The binder covers a largely hydrophobic surface on a 3-hydroxyacyl-CoA dehydrogenase family protein from Flavobacteriaceae. This surface takes in one face of a helix, the extended stretch that follows it, and a neighbouring patch rich in methionine and valine. The binder is a 63-residue minibinder with a helix and three strands. Nothing here was measured: all structures and outcomes are computed predictions.

Target sequence: MQIIYGNVFNDVVQFSKAIGMLALPLKKEQPGYIINSMLVPLFESATDLLAQEVATVETIDKTWMKATGSPMGPLAMLDVVGLTTLYNVTMMVADKTKDPIKIKKVKFLKENFIEQHKLGVATGEGFYTYPNPAYKKPDFLE

Starting binder: EEFYIEFLGKDKEKFNKLLDFLKKYLDEKGYDAYIDYDELGPDDDDDDDFFSYYPATLTFRRR

Backbone model:
């Protein structure tokens, strides 16, 4: 409900709805969009767990999918985004923070994925193998 | 004053056409409008993927 917005703003929102678009109004400028602002911390947390050897790729993703009802876990999502992007961001964070966890994650990603040309969906392999990844099988959460 | 509306689309061609229409509507109403596209979103063309989305921000202000 837009009780403080002007007439043209309300028209744009209503027209968007009428043509099947979901308007997501912002109260102020936000670099990175709402969705990326939430997903980037999720990706960082999930890959930290993996790099610290807390659990396997599938266990981490099953945990997310079961708890939230999402059809994909964060590591599967990263295969769609691309592992080169993940690696570059992780290198930047490790360089800026000198955090031992991030430094370990850079090495983990480089050795197990980047150097082996396992870059995600685009290369047919990342954390999973494509086109028929394990998380799309009907018994994945059994 | 300046307004910001995000949108999420799954069909890139349809999404871009609708955003262009919104820009034209705003131009006719005396607004300058700009669309900013996501630099970190999916960069493949697989429209059947559940996680495949195309975010954009519509920014507009009165001319």
């Amino acid at each position: 409900m837009q009780i403080i917005y002007g007439n043209v703003f309300n028209d744009v929102v209503q027209f968007s709805k009428a043509i099947g678009m979901l308007a997501l109004p912002l109260k102020k400028e936000q670099p990175g969009y709402i969705i990326n602002s939430m997903l980037v911390p999720l990706f960082e947390s999930a890959t930290d767990l993996l790099a610290q050897e807390v659990a396997t790729v599938e266990t981490i993703d099953k945990t997310w999918m079961k708890a939230t009802g999402s059809p994909m876990g964060p590591l599967a999502m990263l295969d769609v985004v691309g592992l080169t992007t993940l690696y570059n961001v992780t290198m930047m964070v490790a360089d800026k923070t000198k955090d031992p966890i991030k430094i370990k994650k850079v090495k983990f990603l480089k050795e197990n994925f980047i150097e082996q040309h396992k870059l995600g969906v685009a290369t047919g392999e990342g954390f999973y193998t494509y086109p028929n990844p394990a998380y799309k099988k009907p018994d994945f959460l059994e | 004053e300046e307004f910001y509306i995000e949108f999420l689309g799954k069909d890139k061609e349809k999404f871009n056409k609708l955003l262009d229409f919104l820009k034209k509507y705003l131009d006719e109403k005396g607004y300058d409008a700009y669309i900013d596209y996501d630099e970190l979103g999916p960069d493949d063309d697989d429209d059947d993927d559940f996680f495949s989305y195309y975010p954009a921000t519509l920014t507009f202000r009165r001319r």

Each candidate is made from, and compared with, the best design so far, called the reference. Substitutions are always in the binder.

## Candidate 1

Gly9, in the binder's first strand, makes no steady target contact. Does G9T make the binder stick better?

Yes, binding is predicted to improve. Thr9 packs on the target's Met21, and the binder's Lys14 gains contacts with the target's Ile19 and Met21. Threonine probably helps by supplying a small packing surface and favoring a strand more than glycine does. G9T is carried forward.

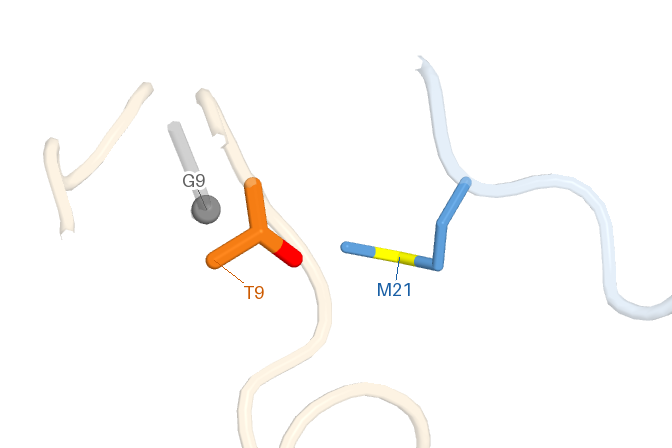
G9T beside the target's Met21, with the old residue in gray, the new one in orange and target residues in blue. Dashes in these pictures mark polar contacts in a single prediction; the discussion ignores those that don't recur across predictions.

## Candidate 2

Pro55, in the binder's third strand, rests on the target's Tyr33 and Ile35. How would affinity compare with P55L?

Predicted affinity is higher than the reference's. Leu55 keeps only the Ile35 contact, while the binder's Glu6 gains a hydrogen bond to that residue's backbone. Leucine may fit this hydrophobic spot better, or let the strand settle differently. P55L joins the reference.

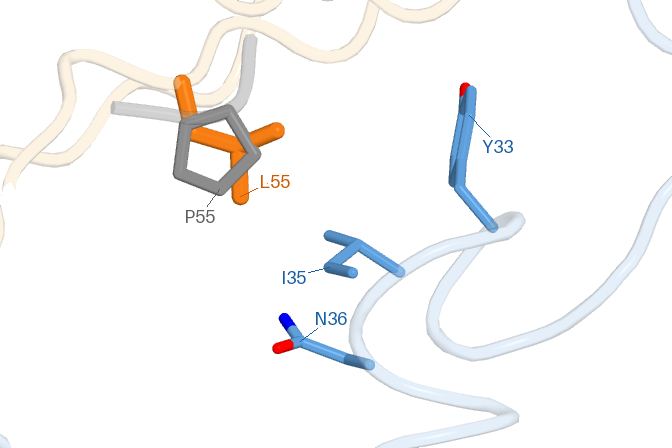
P55L with the target's Tyr33, Ile35 and Asn36.

## Candidate 3

The binder's loop residue Phe50 lies against the target's Pro71, Met72 and Met77. Would F50P make the binder better?

Probably not; it looks worse in the prediction. Pro50 reaches only Met72. Proline removes the aromatic ring and constrains the backbone, which may disturb how the loop meets the target.

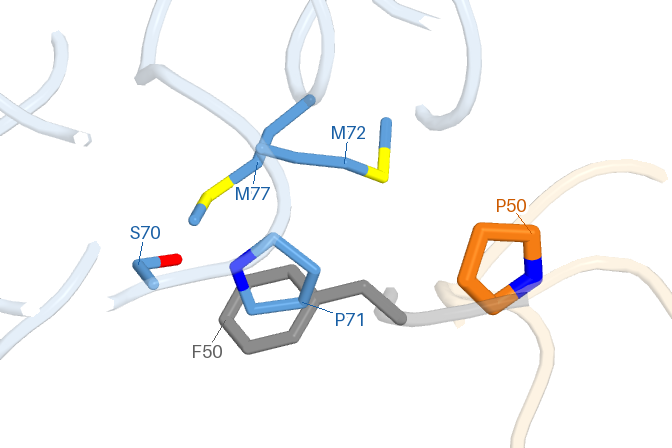
F50P with the target's Pro71, Met72 and Met77.

## Candidate 4

Phe3, early in the binder's first strand, packs on the target's Tyr5 and Phe9. Would F3N count as affinity maturation?

No, it erodes predicted affinity. Asn3 still meets Phe9 but loses Tyr5. A small polar amide is likely a poor replacement for a ring among aromatic neighbours.

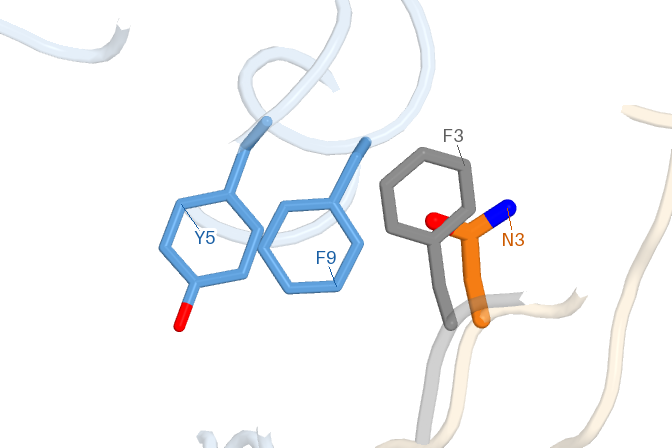
F3N with the target's Tyr5 and Phe9.

## Candidate 5

Lys29, on the binder's helix, touches the target's Val8. Would K29Q strengthen the grip?

No, modelled binding stays roughly where it was, and the reference stands. Gln29 touches Val8 too, suggesting that this contact uses the side chain's carbon stem and does not need its charge.

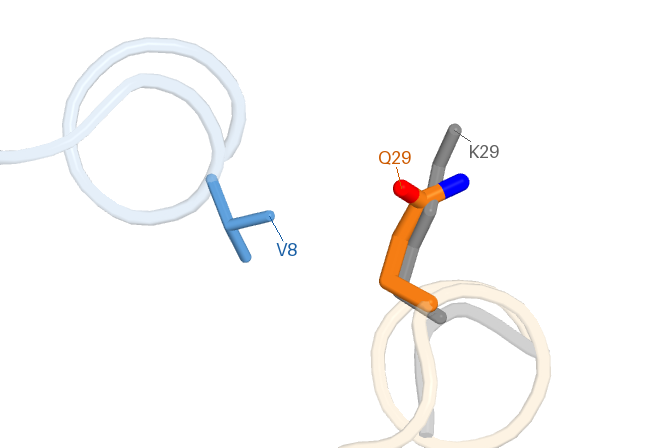
K29Q beside the target's Val8.

## Candidate 6

Leu22, also on the binder's helix, packs against the target's Val12. Does L22E help the binder stick?

No, binding is predicted to worsen. Glu22 keeps Val12, adds the target's Phe15 and hydrogen-bonds to its Ser16. The cost of taking a carboxylate out of water and into a hydrophobic interface probably outweighs these gains.

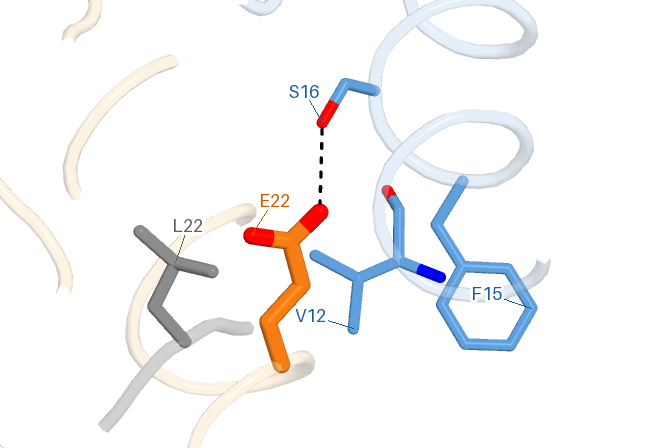
L22E with the target's Val12, Phe15 and Ser16.

## Candidate 7

The binder's Ile5 sits against the target's Phe9, Ala23 and Pro25, its Tyr31 against Val8, and its Phe60 against Phe9. How would a version carrying I5K/Y31F/F60W compare?

Its predicted affinity is far lower, and it has no reliable bound arrangement from which to read contacts. Lysine in Ile5's nonpolar surroundings is a plausible cause, but the three effects cannot be separated.

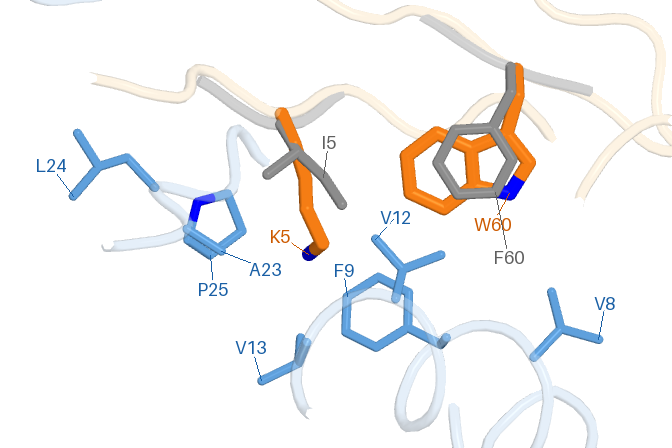
I5K and F60W with target residues including Phe9, Ala23 and Pro25.

## Candidate 8

Thr57, in the binder's third strand, contacts the target's Tyr33. Would T57S be an improvement?

Probably not; predicted binding looks unchanged, so threonine stays. Ser57 still meets Tyr33, and the missing methyl group appears to matter little.

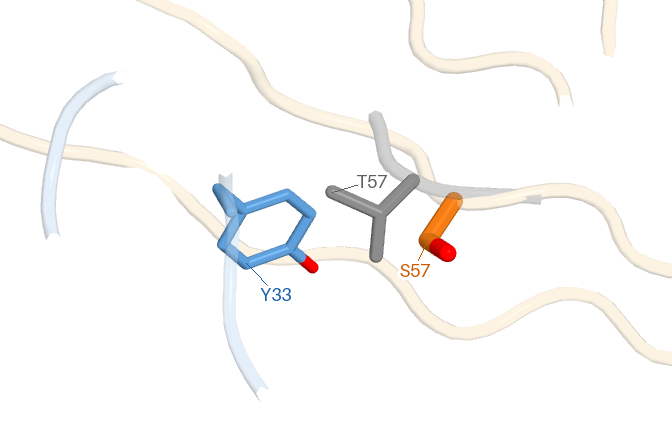
T57S beside the target's Tyr33.

## Candidate 9

F50Y adds a hydroxyl to the binder ring that covers the target's Pro71, Met72 and Met77. Does this mature affinity?

No, computed affinity stays flat, and Phe50 is retained. Tyr50 only grazes Met72, so the contacts do not explain the even result. Proline's penalty here may therefore owe more to loop shape than to lost packing.

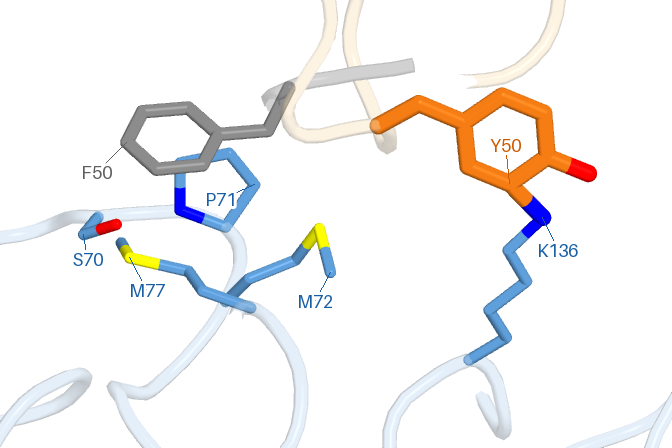
F50Y with the target's Pro71, Met72, Met77 and Lys136.

## Candidate 10

The binder's Leu8 brushes the target's Leu22, Leu24 and Ile35, Phe50 covers the patch around the target's Met72, and the binder's Arg62 has no steady partner. Would L8A/F50L/R62L tighten the grip?

No, the predicted grip weakens. Ala8 packs on the target's Leu22 and forms a backbone hydrogen bond with it, Leu50 moves to the target's Met77 and Val80, and Leu62 remains unengaged. New contacts at the binder's N-terminus suggest a shifted pose, though no single substitution can be blamed.

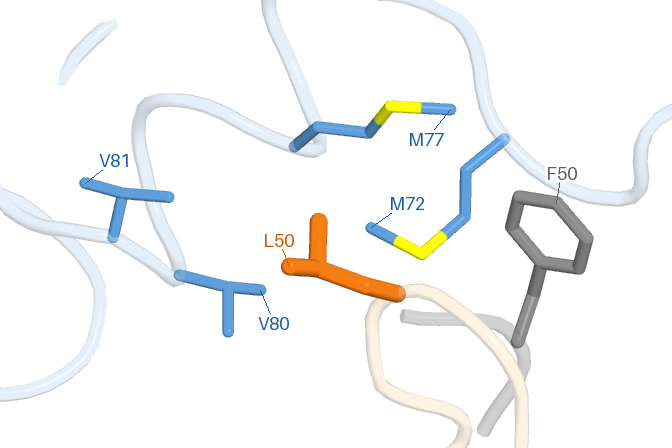
F50L with the target's Met72, Met77, Val80 and Val81, the old binder laid onto the new pose.

## Candidate 11

The binder's Tyr4 pairs its backbone with the target's Leu26 and packs on Lys28 and Glu29. Phe7 contacts the target's Ser16, Met21 and Ala23, and Tyr25 hydrogen-bonds to the target's Asp11. Does Y4R/F7K/Y25F make the binder stick better?

No, predicted binding is much worse, and the complex cannot be placed with confidence. Two rings on the pairing strand become charged side chains, and the hydroxyl facing Asp11 disappears. Any of these could contribute.

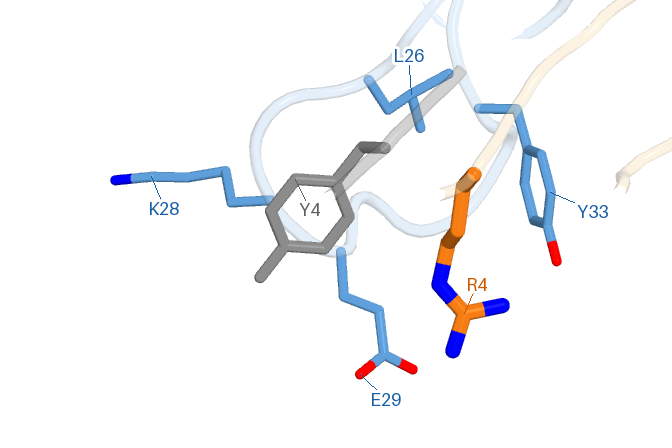
Y4R with the target's Leu26, Lys28, Glu29 and Tyr33.

## Candidate 12

F7Y/L8F/F50Q alters the binder's ring on the target's Ser16, Met21 and Ala23, its light contact near Leu24, and its ring beside Met72. How would affinity compare?

It is predicted to be lower than the reference's. Tyr7 keeps the old contacts and hydrogen-bonds to Ser16, Phe8 packs on Leu24, and Gln50 touches only the target's Pro71. A polar residue at 50 or added bulk on the strand could be responsible.

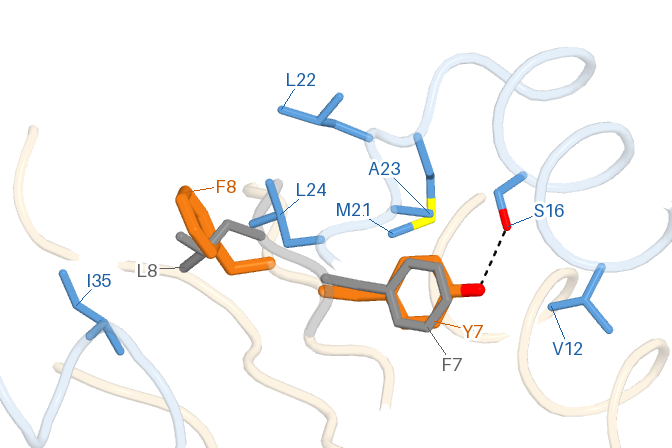
F7Y and L8F with target residues including Ser16, Met21, Ala23 and Leu24.

## Candidate 13

The binder's Phe51 nestles among the target's Leu39, Met72, Met77, Val80 and Val81. Would F51M make a better binder?

Probably not; the modelled result is worse. Met51 loses Leu39 and Val81, and the binder's Leu40 comes away from both valines. Methionine is hydrophobic too, but its slim, flexible chain likely fills this pocket less well than a broad ring.

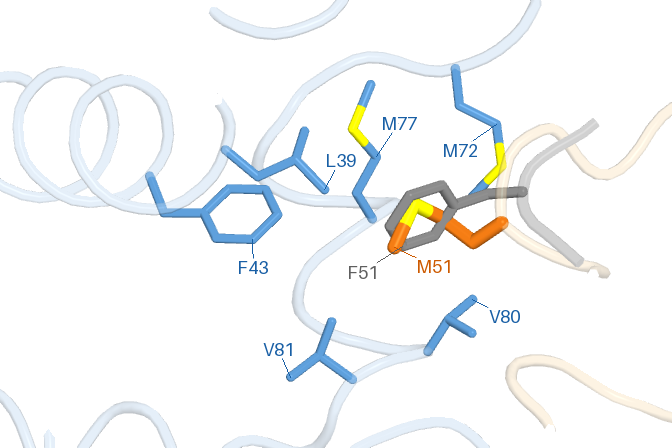
F51M with the target's Leu39, Met72, Met77, Val80 and Val81.

## Candidate 14

The binder's Glu1 has no steady contact, Tyr4 runs along the target's Leu26, Lys28 and Glu29, and Phe50 lies beside the target's Met72. Would E1D/Y4H/F50L mature affinity?

No, predicted affinity falls sharply. Asp1 stays free, and His4 keeps the backbone bond and Glu29 but loses Lys28. Leu50 leaves its patch for the target's Lys136. Poorer packing at both sites may add up, but their shares are unknown.

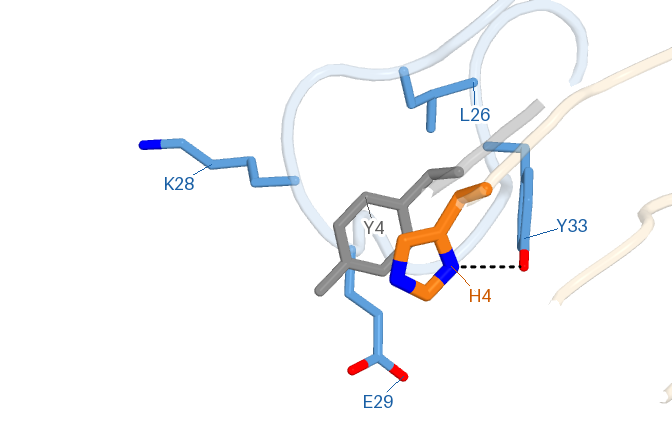
Y4H with the target's Leu26, Lys28, Glu29 and Tyr33.

## Candidate 15

E1A/F7L/Y31Q replaces the binder's unengaged first residue, its ring on the target's Ser16, Met21 and Ala23, and its ring on Val8. Would this strengthen the grip?

No, the computed grip is far weaker. Ala1 makes no steady contact, Gln31 still meets Val8, and Leu7 retains only Ala23. Reduced packing at position 7 is a reasonable suspect, although that position is never changed alone.

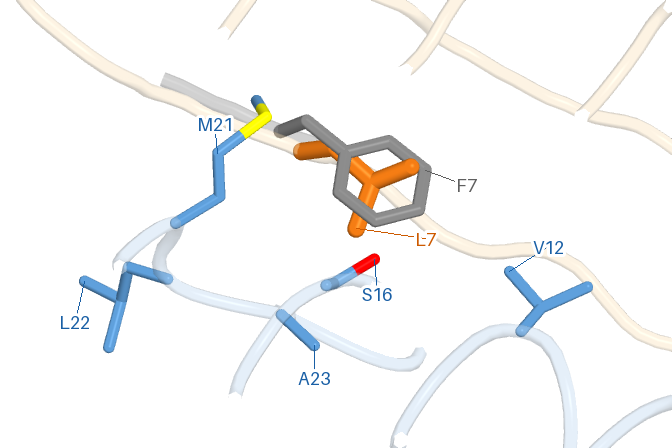
F7L with target residues including Ser16, Met21 and Ala23.

## Candidate 16

In the binder's second strand, Tyr37 and Asp38 have no steady contacts in the reference, while Leu40 packs on the target's Val80 and Val81. Does Y37T/D38S/L40N help the binder stick?

Yes, it is predicted to improve binding. Thr37 and Ser38 gain no steady contacts, and Asn40 only skims the valines, so contacts do not account for the gain. Better strand geometry or less negative charge beside the binder's acidic loop might help. All three substitutions enter the reference, with the credit undivided.

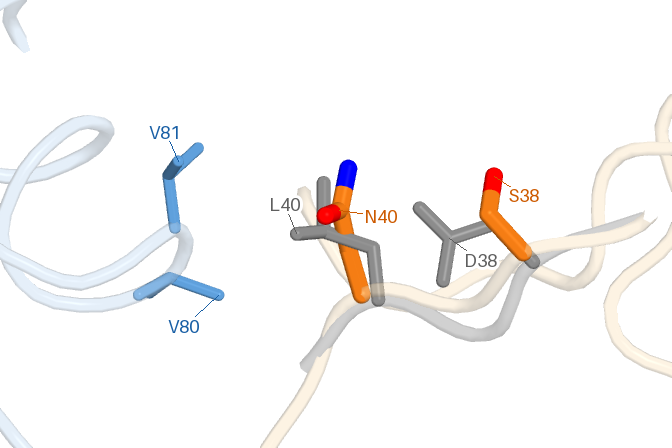
L40N and D38S with the target's Val80 and Val81.

## Candidate 17

Tyr34, in the binder's second strand, has no steady contact with the target. How would a version differing only by Y34K compare?

Predicted affinity is comparable, and the reference is kept. Lys34 is equally unengaged, which probably explains why such different chemistry is tolerated.

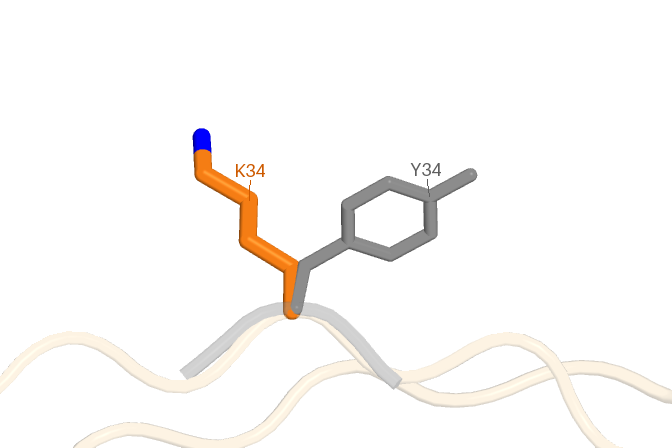
Y34K, with no target residue close enough to be drawn.

## Candidate 18

The binder's Lys17 packs on the target's Phe15 and Ile19, Leu55 on its Ile35, and Phe60 on its Phe9. Would K17N/L55M/F60Y make the binder better?

Probably not; predicted binding looks worse. Asn17 barely reaches Phe15, Met55 grazes the target's Ile35 and Asn36, and Tyr60 brushes its Val8 and Phe9. Looser packing at all three sites may explain the decline, though none is isolated.

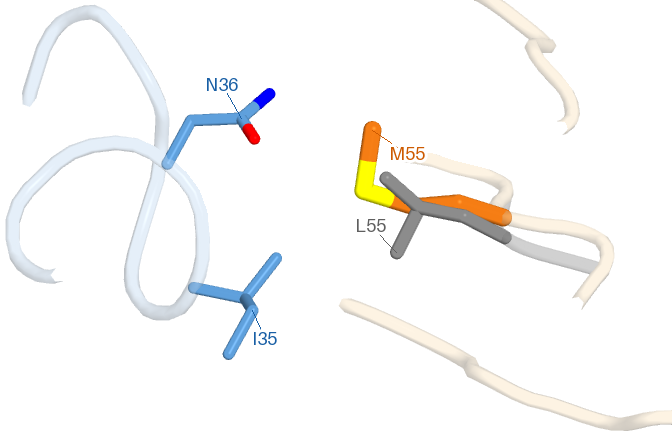
L55M with the target's Ile35 and Asn36.

## What the predictions favor

The best design overall is candidate 16, carrying G9T/P55L/Y37T/D38S/L40N. It is predicted to bind far better than the start, with a confidently modelled interface.

Final binder: EEFYIEFLTKDKEKFNKLLDFLKKYLDEKGYDAYIDTSENGPDDDDDDDFFSYYLATLTFRRR

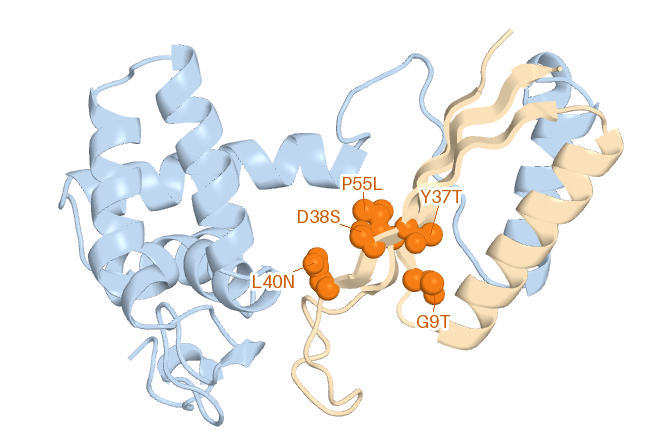
The whole final complex, with the target in pale blue, the binder in pale orange and side chains that differ from the start as orange spheres.

The predictions favor a binder strand that pairs, through Tyr4 and Glu6, with the backbone of the target's Leu26 and Leu24, supported by hydrophobic packing. The clearest side-chain preferences in the binder are an aromatic ring at 3 against the target's Phe9, leucine at 22 against Val12, and phenylalanine at 51 in the methionine and valine pocket. Threonine at 9 beside the target's Met21 and leucine at 55 beside its Ile35 each improve predicted binding.

The binder's Tyr4, Ile5 and Phe7 also look worth keeping, though the evidence comes only from combined substitutions. Thr37, Ser38 and Asn40 are favored as a set. Position 50 accepts phenylalanine or tyrosine, and positions 29, 34 and 57 tolerate the replacements tried.

The predictions argue against proline at 50, a slimmer side chain at 51, and polar or charged groups in place of the hydrophobic contacts at 3 and 22, even when the replacement brings a new hydrogen bond.